Client: The target is a FadR/GntR family transcriptional regulator from an unclassified Saccharopolyspora, possibly just one domain of it.

Target sequence: MPTVFREVNRSRLYEQVLAQLREHIAAEGLRTGDRLPPERRLAELLGVSRASVKQAVVALESEGVVQVCHGNGTYLRTDLDAAGAQPRTDRDAAETAVEAHRALEVKLAELAARNRGDTDLASLDSAVTAHGQGILEHFHETVREAAHNPLLADFAREAAEYAESPPCEPRSGSAAAEHARIAEAIAAGHAHTAGLEMARHLNASAH

Starting minibinder, 71 residues: MSKKIVKEYIEKSKDSDKSLAQLLEKFLKLMEQFDKAKDSGEETEEIYEILRDMLELMQAIIELEDEDDND

Computed backbone of the complex, before any changes:
């Protein structure tokens, strides 16, 4: 099907909208999860048409920078560098959070394979077949609980918050198959396989 | 984060695995600093430095637990 956006035009507007958002974030002290100016306001600030801003916002959403909640506004999903205000360590810490998140979830999948009981297996089956919002986070939470290690689970939740992990249903097709392979390994009690499948899943999802 | 869970792990491990207990004690201290930095809301660089230190300790903790799991 035809795309709504021209690639070259979208890139320029993307950069312009990002620059404006970074200035706004610095001026207002906004953080991940905060609401951004409406598209009409951004169009005024940038001096461009509302349609052009819409195209840029769609591109930003597809890149995971913002989340559009239809009827409820647009929300910041990633820590943007503000013009000269953000420390360089914010990017290094985000990479560290991704490393921590991956290592913790891999270990939790291994522990889940060793420690799971029948209730955990039923929850995993339900999570693999579930539909709706939050399906990715629900599956990961179910694995964390099946591991029965509250320290690692708590840290994984914190690391996920700072890892710039997708908060909505970002890419659904391959994720369901990946979840099924992890759950099968956990059900089989195959700790090493569960960890490998989780690592493969998280590497694919990080893009 | 649940400091109570970490304190329980420290008590369970301090007689049986002194190295693990020491790492958990350092981790607990970082959790307290992390919570203070989060509550201040203005110490973003400090938050990320603490997270980096917590990651390093967590890797060490995971490595020690992996040795126990491979018996």
């Amino acid at each position: 099907m035809p795309t709504v956006f021209r690639e070259v035009n979208r890139s320029r507007l993307y950069e312009q909208v990002l620059a404006q958002l970074r200035e706004h974030i610095a001026a207002e002290g906004l953080r991940t999860g905060d609401r951004l100016p409406p598209e009409r306001r951004l169009a005024e600030l940038l001096g461009v048409s509302r349609a052009s801003v819409k195209q840029a916002v769609v591109a930003l959403e597809s890149e995971g920078v913002v989340q559009v909640c239809h009827g409820n506004g647009t929300y910041l999903r990633t820590d943007l560098d503000a013009a000269g205000a953000q420390p360089r360590t914010d990017r290094d810490a985000a990479e560290t959070a991704v490393e921590a998140h991956r290592a913790l979830e891999v270990k939790l999948a291994e522990l889940a394979a060793r420690n799971r009981g029948d209730t955990d297996l039923a929850s995993l089956d339900s999570a693999v077949t579930a539909h709706g919002q939050g399906i990715l986070e629900h599956f990961h939470e179910t694995v964390r609980e099946a591991a029965h290690n509250p320290l690692l689970a708590d840290f994984a939740r914190e690391a996920a918050e700072y890892a710039e992990s997708p908060p909505c249903e970002p890419r659904s097709g391959s994720a369901a198959a990946e979840h099924a392979r992890i759950a099968e390994a956990i059900a089989a009690g195959h700790a090493h396989t569960a960890g490998l499948e989780m690592a493969r899943h998280l590497n694919a999802s990080a893009h | 984060m649940s400091k109570k869970i970490v304190k329980e792990y420290i008590e369970k491990s301090k007689d049986s695995d002194k190295s693990l207990a020491q790492l958990l004690e350092k981790f607990l201290k970082l959790m307290e600093q992390f919570d203070k930095a989060k509550d201040s809301g203005e110490e973003t660089e400090e938050i990320y430095e603490i997270l980096r230190d917590m990651l390093e300790l967590m890797q060490a903790i995971i490595e020690l637990e992996d040795e126990d799991d491979n018996d």

What is the site like?

Consultant: It is mostly helical, taking in target stretches A93 to R114 and P150 to Y162, along with residues between E39 and S62. Every structure and binding effect here comes from a computer prediction, not a measurement.

Client: What does E45K+Y48F+L51I+I62T do to the binder?

Consultant: It is predicted to impair binding. All four replacements lie in the binder's third helix. Neither the starting design nor this variant docks reliably, so contacts cannot explain the loss.

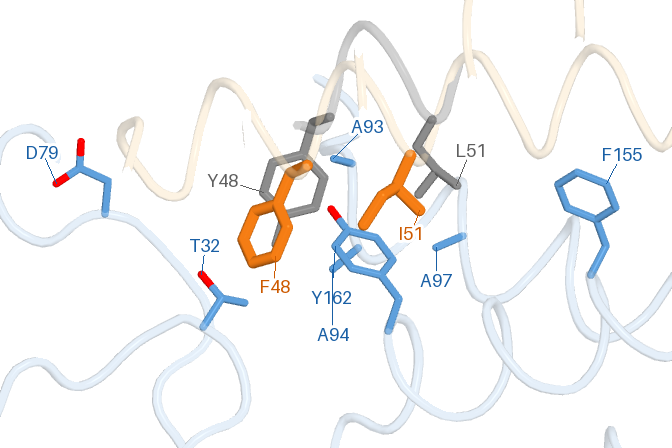
Y48F and L51I with target A93, F155 and Y162; old side chains are gray, new ones orange and target residues blue. Throughout, dashed lines are the polar contacts of just the one model drawn; the text follows the consensus of the predictions, so the two can differ.

Client: And Y9L+F27Y+L51Y+R52Y?

Consultant: The modelled interaction gets weaker. Leucine replaces a ring in the first helix, and tyrosines enter the second and third, but the binder's placement stays uncertain.

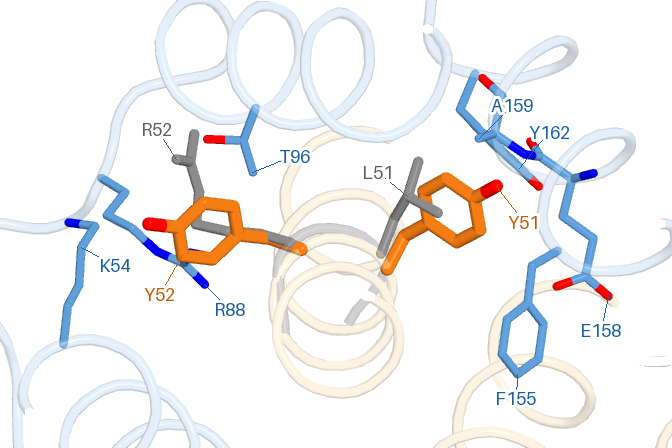
R52Y and L51Y with target T96, F155 and Y162.

Client: How about I5L+F27A+Y48N+D69E?

Consultant: Binding is predicted to suffer. The binder gives up aromatic rings at 27 and 48, which might cost it internal packing, though there is no dependable complex to examine.

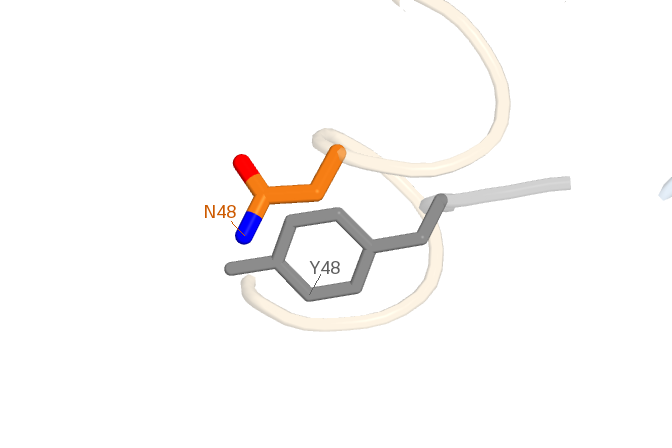
Y48N, with no target residue near enough to draw.

Client: What comes of Y9V+R52M+M54I+I62V?

Consultant: A weaker modelled interaction. Valine and isoleucine branch close to the backbone and suit helices less well, which could matter at binder positions 9 and 54. The docking remains unresolved.

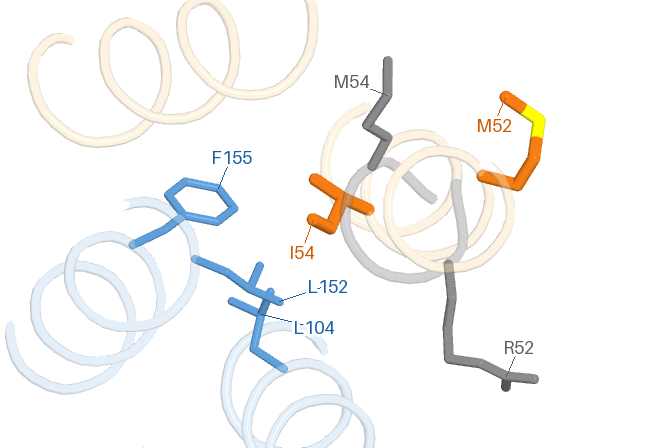
R52M and M54I with target L104, L152 and F155.

Client: And M1Y+K38T+Y48M+R52Y?

Consultant: This set is predicted to impair binding. It removes positive charges from the binder's second and third helices, but without a trustworthy arrangement I cannot blame any one replacement.

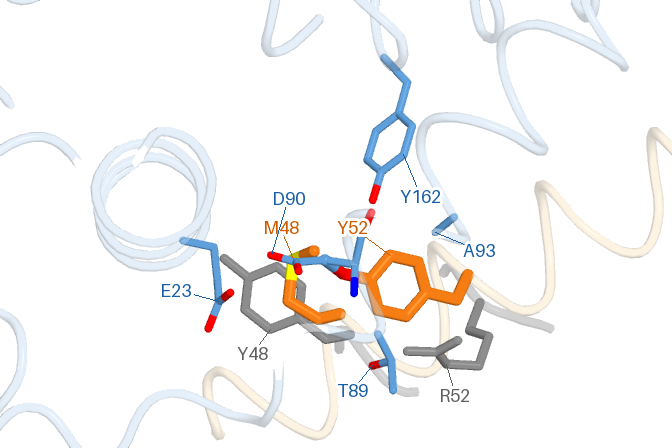
R52Y and Y48M with target T89, A93 and Y162.

Client: What about D69E alone?

Consultant: Predicted binding is essentially unchanged. The acid near the binder's C-terminus lengthens by one carbon and keeps its charge, and the placement is still undefined. The starting design remains the incumbent.

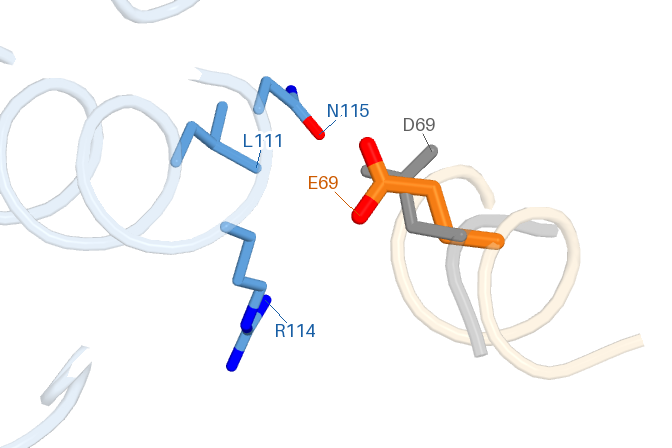
D69E with target L111, R114 and N115.

Client: What does I62E do?

Consultant: It weakens the modelled interaction. A hydrophobic side chain in the third helix becomes charged, which would be costly if it needs burying, but neither version offers reliable contacts to confirm that.

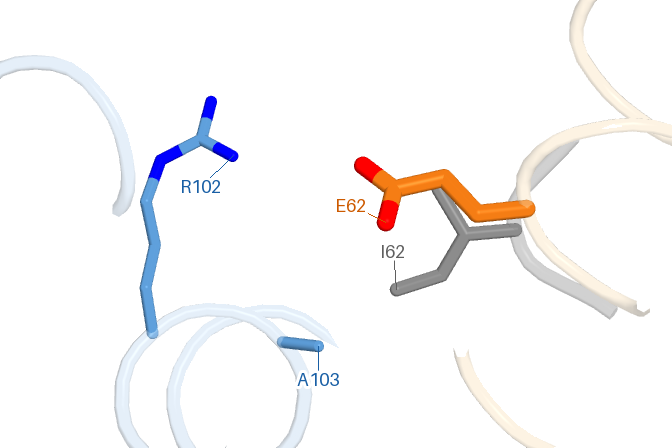
I62E with target R102 and A103.

Client: And M54I by itself?

Consultant: It is predicted to impair binding. A stiffer, branched side chain may fit the third helix less comfortably than methionine, although the uncertain docking leaves that a guess.

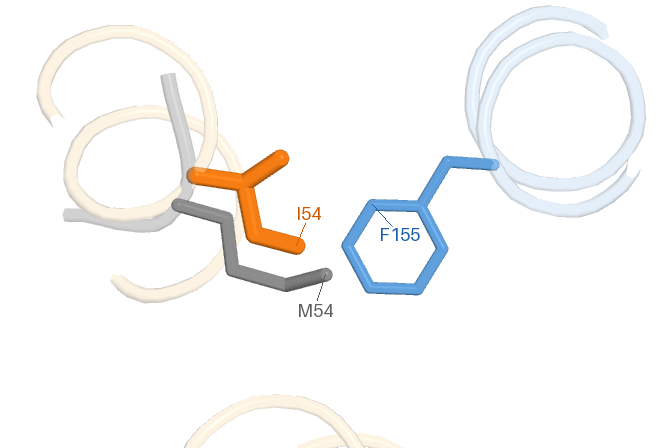
M54I with target F155.

Client: How does I5E fare?

Consultant: The modelled interaction weakens. The first helix trades a hydrophobic group for an acid, and no credible binding arrangement emerges to show why that hurts.

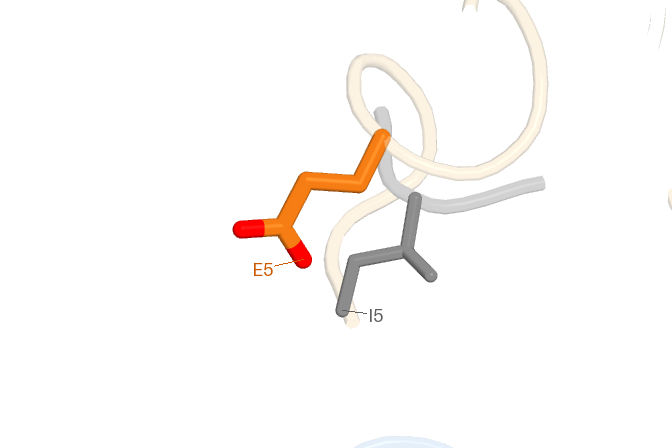
I5E, with no target residue within drawing range.

Client: What about Q59I?

Consultant: It is predicted to improve binding greatly. With glutamine at this third-helix position, the binder has no settled placement. With isoleucine it docks, and I59 rests against target E99 and A100. Alanine's methyl group and glutamate's carbon stem offer a nonpolar surface, which plausibly suits isoleucine better than a polar amide. This variant becomes the incumbent.

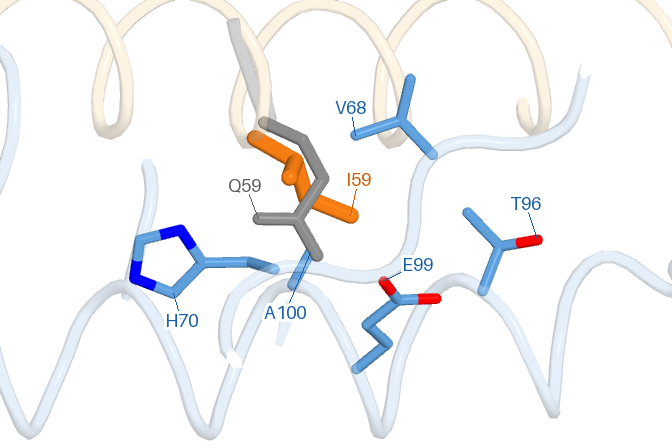
Q59I with target T96, E99 and A100.

Client: On that background, what does M1F+Y48N+M54I+E56G do?

Consultant: The modelled interaction gets weaker. Binder M1 lies against target D154, F155 and E158, whereas F1 keeps only E158, adding a backbone hydrogen bond to it. The binder shifts, and its I5 meets target D154. Binder positions 48 and 56 just graze target A93 and T96 either way, and 54 has no lasting contact. Glycine may loosen the third helix, and M54I is unfavorable alone in the starting design, but the cause is not isolated.

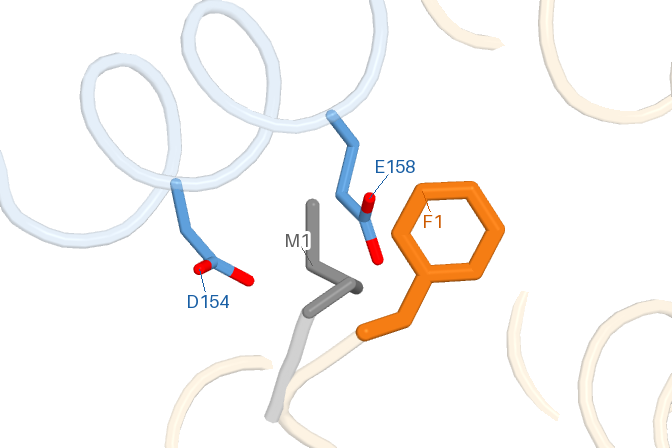
M1F with target D154 and E158.

Client: And F34Y+E56Y+M58F+E67Q?

Consultant: Predicted binding falls sharply, and the defined docking is lost. In the incumbent, M58 nestles against target L104, F155 and E158, so a rigid ring might not fit where flexible methionine does. Binder F34 and E56 only brush target Y162 and T96, and E67 has no stable partner. That makes M58F a suspect, without proof.

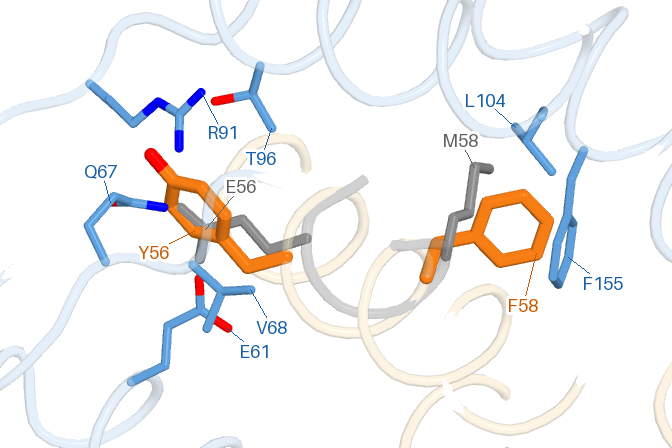
M58F and E56Y with target T96, L104 and F155.

Client: What does E67Q do alone?

Consultant: The modelled interaction stays about level. The binder moves, but neither acid nor amide holds a target contact here. The previous variant's large loss therefore probably involves its other replacements. The incumbent keeps E67.

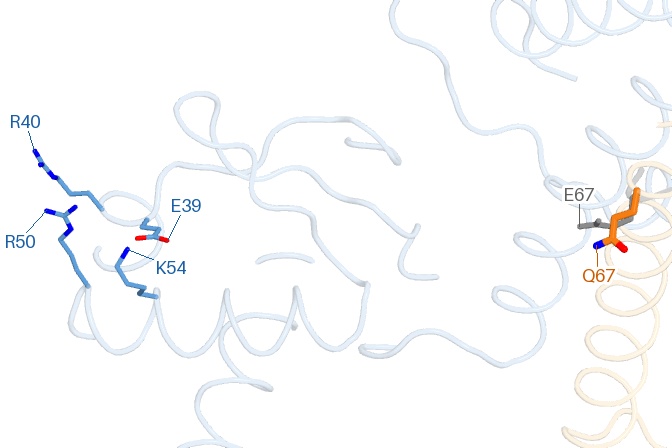
E67Q with target E39, R50 and K54.

Client: How about L23M?

Consultant: It makes little difference to predicted binding. Both side chains at this second-helix position are hydrophobic, and neither engages the target consistently, despite a shift in placement. Leucine stays.

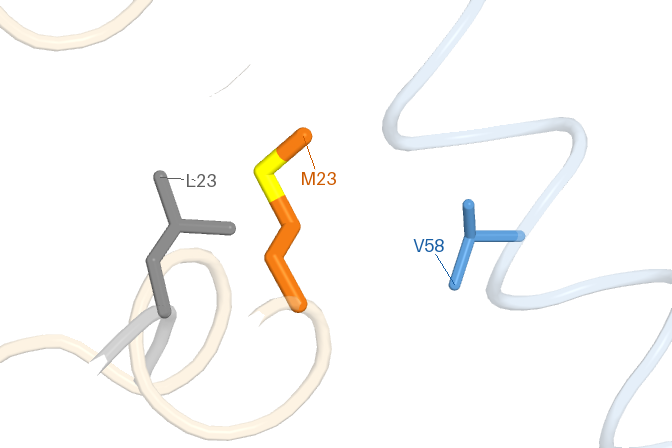
L23M with target V58.

Client: What happens with Y48N+R52K+L55F+E65M?

Consultant: The modelled interaction gets stronger, and this becomes the incumbent. All four sit in the third helix. Binder L55 touches target T96, A97, A100 and A159; F55 keeps those and reaches E158 and Y162, suggesting the ring fills the space more fully. Binder E65 only skims target K107, while M65 lies against L152, a natural hydrophobic partner. Binder K52 retains arginine's contact with target T96 but trades A93 for R91. At binder 48, asparagine grazes target A93 just as tyrosine does.

The binder also repositions. Its M58 gains target A100, its E67 forms a salt bridge with target K54, and its D69 escapes the like charge of target E110, though its E63 now nears target E61. No single replacement can take the credit.

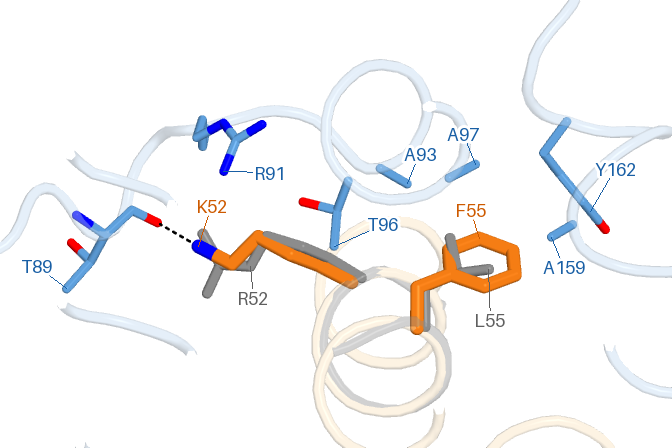
L55F and R52K with target R91, T96, A97, A159 and Y162.

Client: And I62V on top of that?

Consultant: Predicted binding holds roughly steady. Isoleucine and valine both sit against target A103, L104 and K107, so the extra carbon appears dispensable. The incumbent keeps I62.

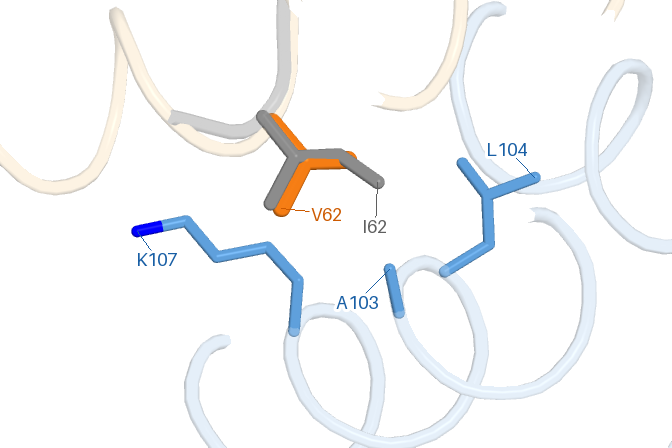
I62V with target A103, L104 and K107.

Client: Which design is best overall?

Consultant: The one carrying Y48N+R52K+L55F+Q59I+E65M. It is predicted to bind far better than the start, with a confidently modelled interface.

Its sequence: MSKKIVKEYIEKSKDSDKSLAQLLEKFLKLMEQFDKAKDSGEETEEINEILKDMFELMIAIIELMDEDDND

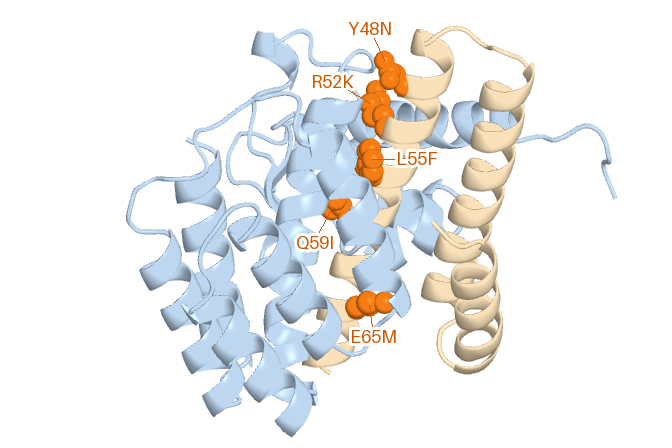
The whole final complex, with the target pale blue, the binder pale orange and side chains that differ from the start as orange spheres.

Client: So what does this target want from a binder?

Consultant: The predictions favor a hydrophobic face along the binder's third helix. The clearest evidence is for isoleucine at 59, against target V58, E99 and A100. Around it, the best design has aromatic F55 reaching from target T96 to Y162, flexible M58 against target A100, L104, F155 and E158, and a branched hydrophobic residue at 62, where isoleucine and valine serve about equally. Binder L51, I61 and M65 cover target Y162, F155 and L152 respectively.

Other parts of the binder extend that surface, with M1 and F27 on target F155, and I5, Y9 and L24 on target L151. At the edge, acids suit the target's basic residues: binder D66 pairs with K107, E67 with R50 and K54, and D69 with K107 and R114. These pairings have not been tested individually in the final design, and binder E63, D66 and E67 also lie near target acids.

The predictions argue against glutamine at binder 59 and, judging from the poorly docked start, against glutamate at 5 or 62 and isoleucine at 54. Phenylalanine at 58 and glycine or tyrosine at 56 also deserve caution, though they appear only in combinations.